Q: The site centres on a leucine in a short helix of the target, UPF0102 protein EQU50_06600 from Candidatus Finniella inopinata.

The target sequence is: MFLQLTTDQQGRLAEEQAKQLLESKGYKIIVQRYKCKAGEIDLIATFEGTLIAVEVKYRRTYNDAAESISLRQRKRIVEALGCFLAEHQHLRLEYPFLRIDVVLLCQTSNPTHVINAWQSQDDIYEFY

The starting design, a 92-residue minibinder, is: SSEYTLEEKIELSPDARAEIFKEKDGGIVVNVYLSEDGKPRKLRLRLPEESSEEMVKNLRSLAKKNPSRGERYLRQLIKLFREDYPVEELEE

Backbone model:
């Protein structure tokens, strides 16, 4: 019988690795595992006037499809960001720019940080 | 009425700049000079206490590293202020 990480344990490890990567690049992680009625955000970070929702993905091997966020997942993340900002209205002034990034952790390669990982350029909160 | 001191001038572009003032009680006021629809505007923003340091830090950093993004940051702040906060438009 072999012990191995559960799905939740793998997710927690991946999120910690993503946090460390982003902090090494000068990002500030302000929330981990934010949840509201509309959805969930793995990490919320800030960087020079930008509030960033970070989706953390982990895979055994790299493929570039993992670097993107589906339209359905984008909708949930955007709605969850709206919930978060409603709870913390002052952050709108500090971080008027909103962004969604992906951090891809892969067993066979180095982590990849994908900035602005939209599948489309639609902007309902003035993403750019 | 004139109970504040100019702390810093921040240049972003020929059409956008800010002047940071500190009030006697420690509050932060920003005079914003920008062009809207080809017309010069002078606006005064009183920054909320809980956000003022981070807002000034972001503006200062952007002005140094990426002035065009700093101008967009300033214009977005004006838009947000007009929705939810007092904005004083100054003449002249």

How do they meet?

A: Binder residues P48, M55, L77, F81 and Y85 surround that leucine, the target's L93. The binder's first and second helices also reach the target's E48 to T50 and H90 to F97. All structures and outcomes here are computed, and none is confirmed by experiment.

Q: Each step alters the binder's running best. Is binding improved by E to Q at position 11, G to R at 27, R to Q at 69 and K to G at 79?

A: No, predicted binding declines sharply. R69, in the second helix, hydrogen-bonds to the target's T50 and lies against F97; the other positions make no lasting contact. The variant has no reliable pose, so folding could be at fault as easily as the interface.

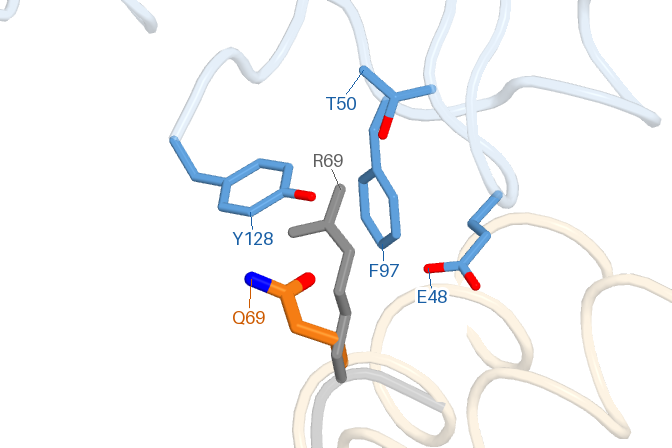
R to Q at 69 near target E48, T50 and F97, overlaid on the earlier pose, with the old side chain gray, the new orange and target residues blue. Here and below, any dashes link polar atoms that lie close in one sampled model; a bond that most other predictions lack is treated as absent in the text.

Q: Is the interaction likely to be reinforced by N to Q at position 58, L to Y at 62, R to W at 72 and Y to N at 73?

A: No, it is likely to be badly undermined. The binder's N58 and Y73, one on each helix, both hydrogen-bond to the backbone of target E94. Changing their reach may break those bonds, but no dependable pose shows this.

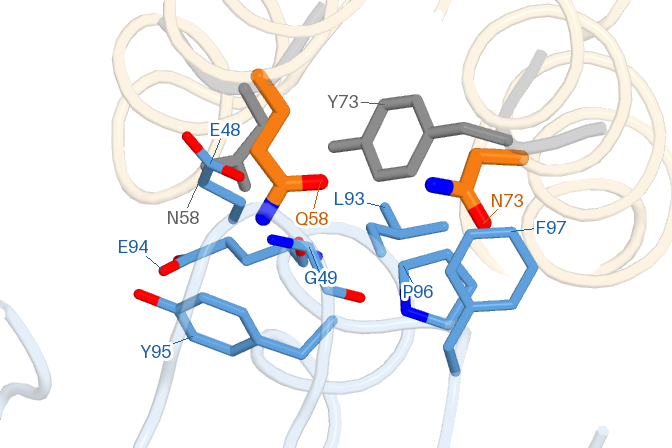
Y to N at 73 and N to Q at 58, overlaid on the earlier pose, near target G49, E94 and P96.

Q: In which direction do E to M at position 54 and K to R at 65 push binding?

A: Steeply downward, in the prediction. On the first helix, E54 hydrogen-bonds to target Y95, and K65 forms a salt bridge with target E48. Arginine keeps the charge while methionine drops the polar group, so position 54 is the likelier cause, though the pose is uncertain.

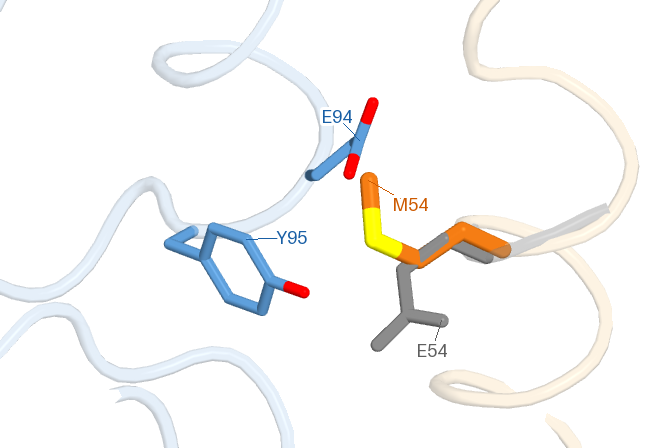
E to M at 54, overlaid on the earlier pose, beside target E94 and Y95.

Q: Is the variant with M to Y at position 55, N to T at 58, R to I at 69 and L to T at 77 a poorer binder?

A: Yes, a far poorer predicted binder, with no trustworthy placement. M55 and L77 both cover target L93. Tyrosine may crowd it and threonine leave it exposed, while the hydrogen bonds from binder positions 58 and 69 are also at risk.

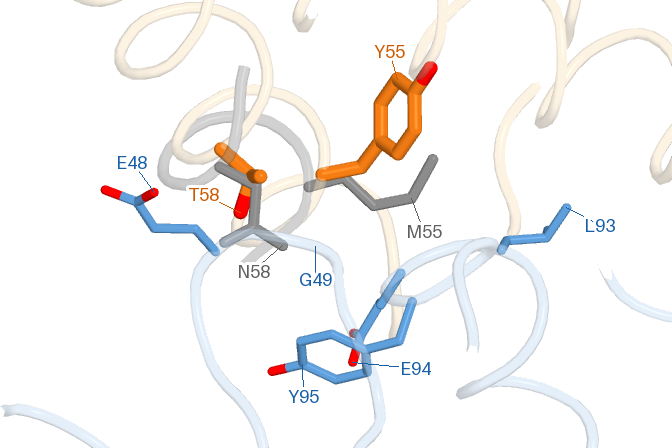
N to T at 58 and M to Y at 55 near target G49, L93 and E94.

Q: Would ordering E to Q at position 54, R to Y at 69, Y to L at 73 and F to M at 81 give me a better binder?

A: No, a worse one is predicted. Y69 preserves the arginine's contacts. Q54 and L73 still pack but lose their hydrogen bonds to target Y95 and E94, and M81 only grazes L93. Binder S51 also lets go of E94, so the cost is probably shared.

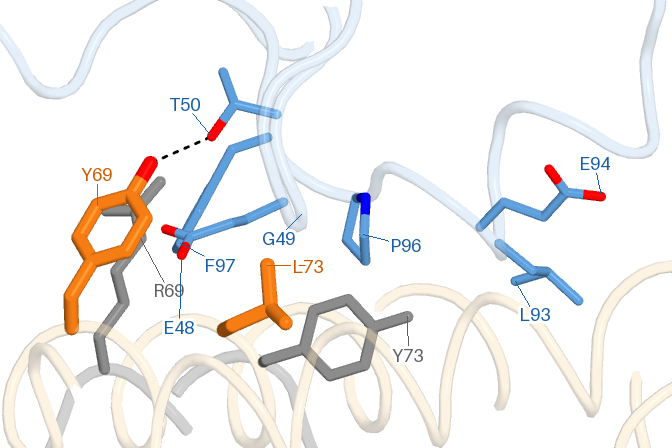
Y to L at 73 and R to Y at 69 near target T50, P96 and F97.

Q: Do S to A at position 51 and Q to A at 76 leave binding intact?

A: No, they severely impair predicted binding, and no clear pose emerges. S51, on the first helix, hydrogen-bonds to target E94 and the H90 backbone; Q76, on the second, rests on P96. Losing the serine hydroxyl plausibly matters more.

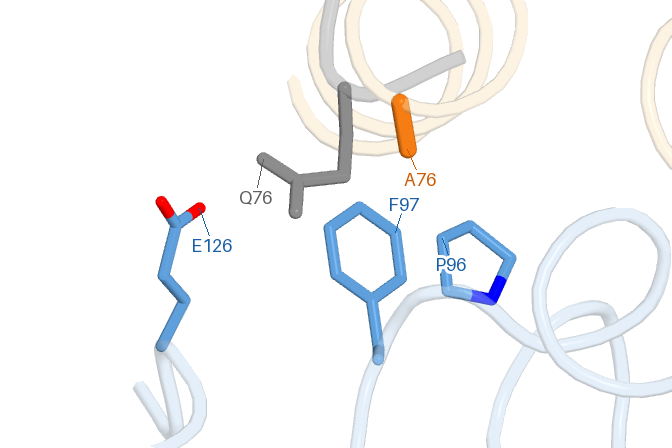
Q to A at 76, overlaid on the earlier pose, near target P96 and F97.

Q: Is binding improved by E to D at position 54 and K to I at 79?

A: No, computed binding falls steeply, leaving the placement unresolved. Aspartate keeps the charge but may be too short to reach target Y95. Binder K79 has no stable contact to lose, though an indirect effect is possible.

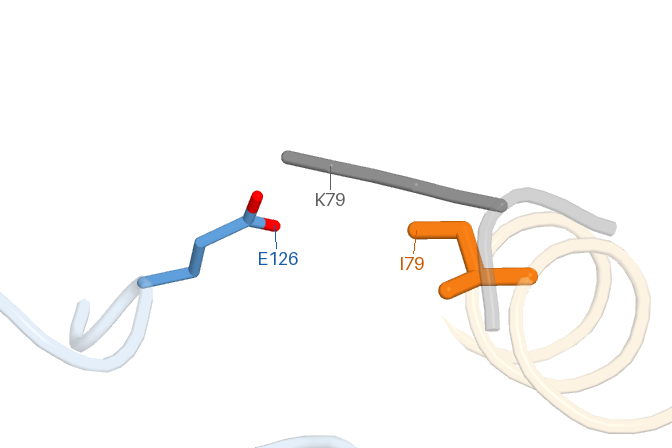
K to I at 79, overlaid on the earlier pose, with target E126.

Q: Is the interaction likely to be reinforced by E to R at position 50, N to D at 58, Y to F at 73 and K to F at 79?

A: No, it is likely to be greatly weakened, with no reliable pose. Binder E50 lies against target H90 and has its charge reversed. D58 would put an acid near target E48, and F73 lacks a hydroxyl for the E94 backbone. Any of these could contribute.

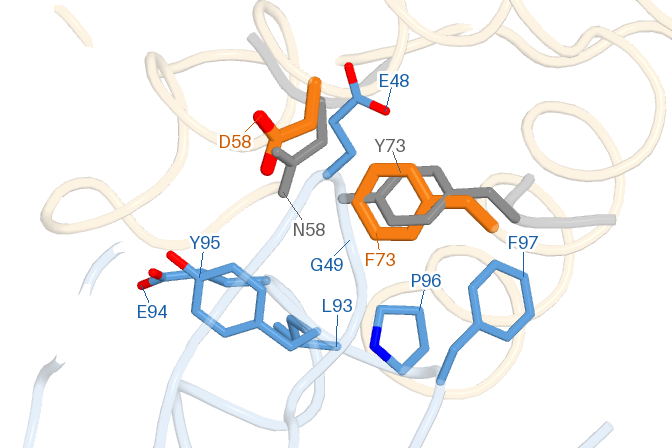
N to D at 58 and Y to F at 73, overlaid on the earlier pose, near target E48, E94 and P96.

Q: In which direction do Q to D at position 76 and F to H at 81 push binding?

A: Far downward, as modelled. The original residues touch target P96 and L93, both nonpolar. An acid and a polar ring probably suit them poorly, although the new arrangement is uncertain.

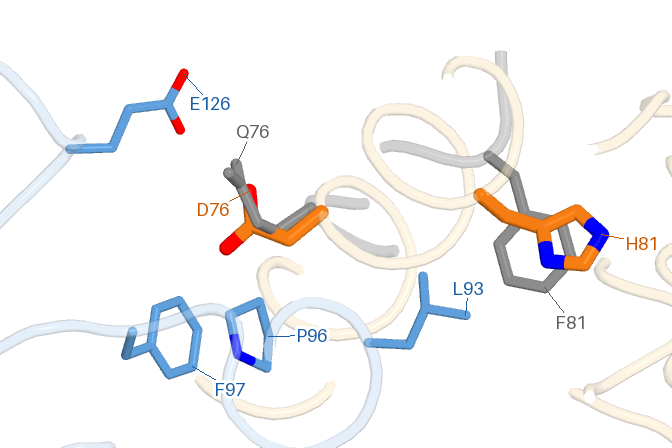
Q to D at 76 and F to H at 81, overlaid on the earlier pose, near target L93 and P96.

Q: Is the variant with S to A at position 61, K to R at 65, L to V at 74 and L to I at 80 a poorer binder?

A: No, it is a better predicted binder and becomes the running best. I80 adds target L93 to the leucine's contacts with R92 and P96. R65 keeps the E48 salt bridge and reaches F47, A61 trades a hydrogen bond to E48 for packing, and V74 stays off the interface. Binder N58 and Y73 gain bonds to the target backbone, while R69 and R72 lose contacts. No single substitution can take the credit.

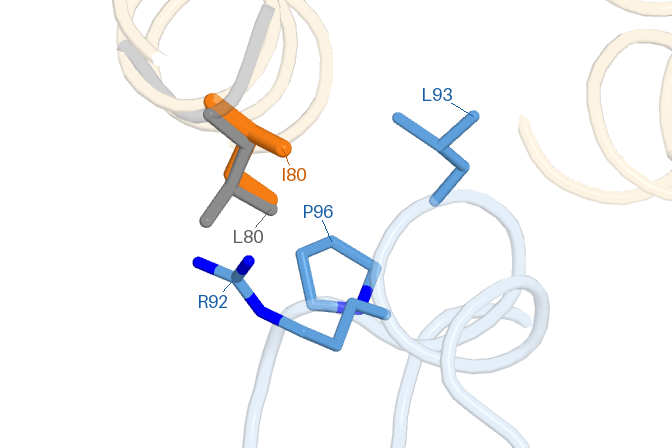
L to I at 80 beside target R92, L93 and P96.

Q: Would ordering E to M at position 54 and N to Y at 58 give me a better binder?

A: No, a much worse one is expected, without a credible pose. Methionine again cannot hydrogen-bond to target Y95, and tyrosine may be too bulky where N58 bonds to the backbone of target E48 and E94.

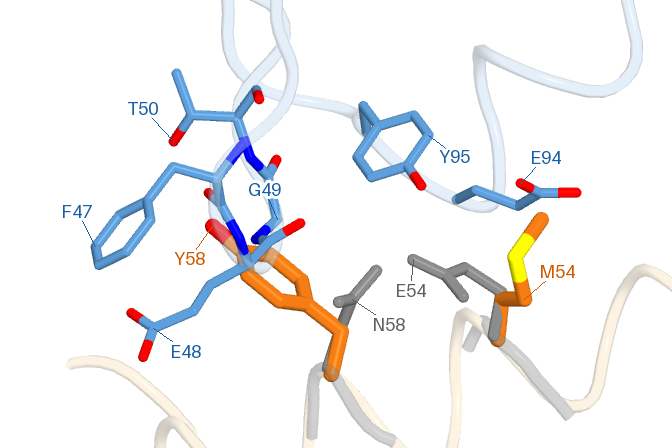
N to Y at 58 and E to M at 54, overlaid on the earlier pose, near target E48, E94 and Y95.

Q: Do P to N at position 48, A to F at 61, L to F at 62 and Y to E at 85 leave binding intact?

A: No, predicted binding suffers heavily, and the placement is unclear. The binder's loop residues P48 and Y85 cover target L93, which polar replacements probably do less well. The phenylalanines may also crowd target E48, which A61 and L62 touch.

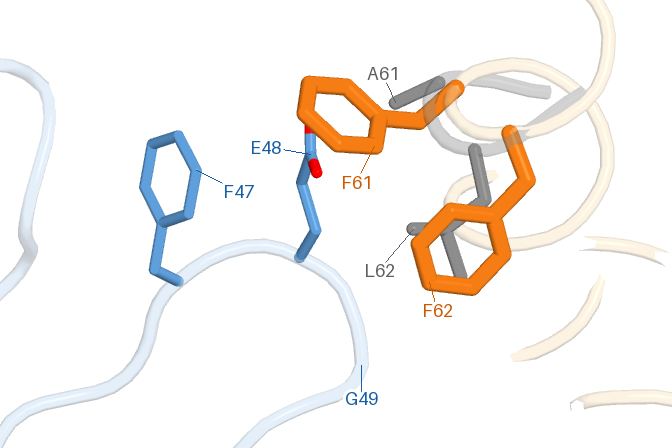
L to F at 62 and A to F at 61, overlaid on the earlier pose, near target F47, E48 and G49.

Q: Is binding improved by R to D at position 65 and Y to F at 73?

A: No, predicted binding drops sharply. D65 loses target F47 and the salt bridge to E48, which probably repels it. F73 keeps the ring's packing but loses the bonds to the backbone of target L93 and E94. Binder S51 and M55 also lose contacts.

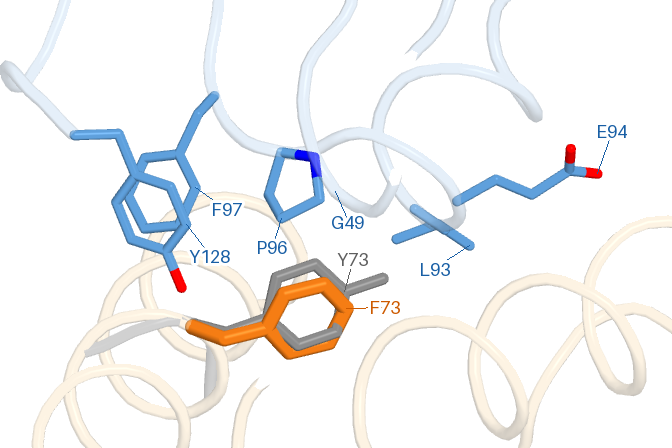
Y to F at 73, with the old binder overlaid on the new pose, near target L93, E94 and P96.

Q: Is the interaction likely to be reinforced by E to N at position 54, A to S at 61, I to V at 80 and Y to F at 85?

A: No, it is likely undermined. N54 bonds to target E94 but abandons Y95, and V80 no longer reaches P96. S61 regains its bond to E48 and F85 still covers L93, while binder Y73 loses its bond to the L93 backbone. The losses seem to outweigh the gains.

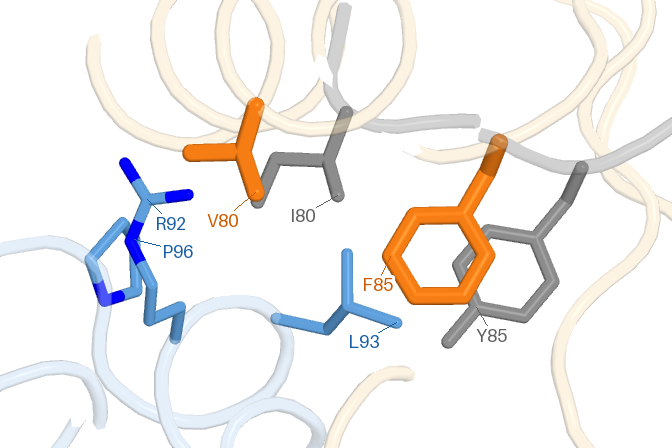
I to V at 80 and Y to F at 85 near target R92, L93 and P96.

Q: In which direction do M to V at position 55 and Q to A at 76 push binding?

A: Upward, in the prediction, making this the running best. V55 still touches target L93 and E94, while A76 keeps P96 and gives up F97. Binder R69 regains T50, N58 moves a backbone bond from E48 to G49, and I80 leaves P96. Smaller side chains may let the helices settle better. Alanine at 76 also casts suspicion on the serine substitution it accompanied earlier.

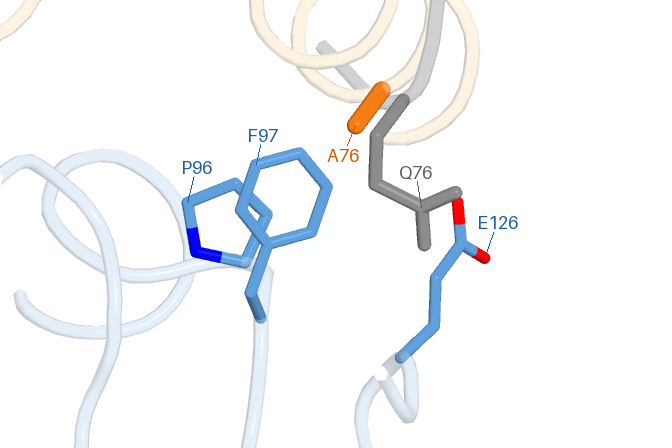
Q to A at 76 near target P96 and F97.

Q: Is the variant with R to Y at position 65, R to H at 72, Y to T at 73 and A to N at 76 a poorer binder?

A: Yes, far poorer as modelled, with no dependable pose. Tyrosine cannot replace the salt bridge to target E48, and threonine probably cannot span G49, P96 and F97. Contacts from binder positions 72 and 76 to I124 and P96 may suffer too.

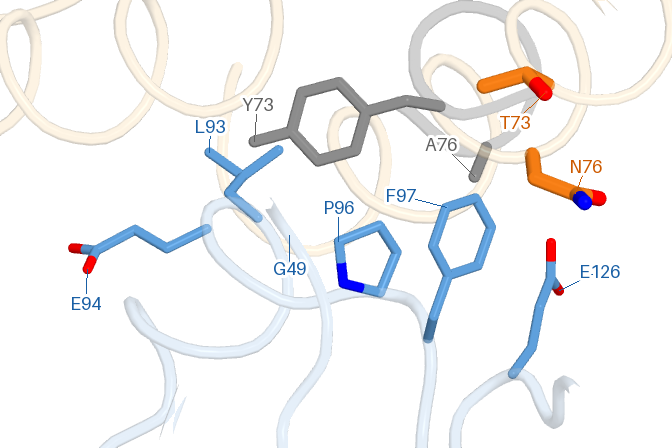
Y to T at 73 and A to N at 76, overlaid on the earlier pose, near target G49, P96 and F97.

Q: Which design is best overall?

A: The one carrying V55, A61, R65, V74, A76 and I80, predicted to bind far better than the start.

Its sequence is: SSEYTLEEKIELSPDARAEIFKEKDGGIVVNVYLSEDGKPRKLRLRLPEESSEEVVKNLRALAKRNPSRGERYVRALIKIFREDYPVEELEE

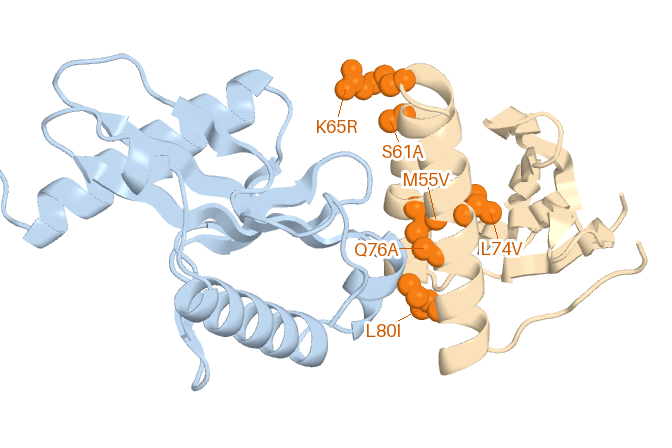
The final complex, with the target pale blue, the binder pale orange and side chains that differ from the start as orange spheres.

Q: What does this target want from a binder?

A: The predictions favor nonpolar cover for target L93, from binder P48, V55, L77, I80, F81 and Y85. Around it they favor precise hydrogen bonding: S51 to target H90 and E94, E54 to Y95, and N58 and Y73 to the E94 backbone. A positive side chain at binder position 65 suits target E48, binder E83 and D84 pair with R92, and small residues fit at 61 and 76.

Because the substitutions come in groups, the warnings are inferences. The predictions argue against replacing binder E54, N58 or Y73, even conservatively, and against removing the S51 hydroxyl, putting acids or large rings near target E48, or making the cover over L93 polar.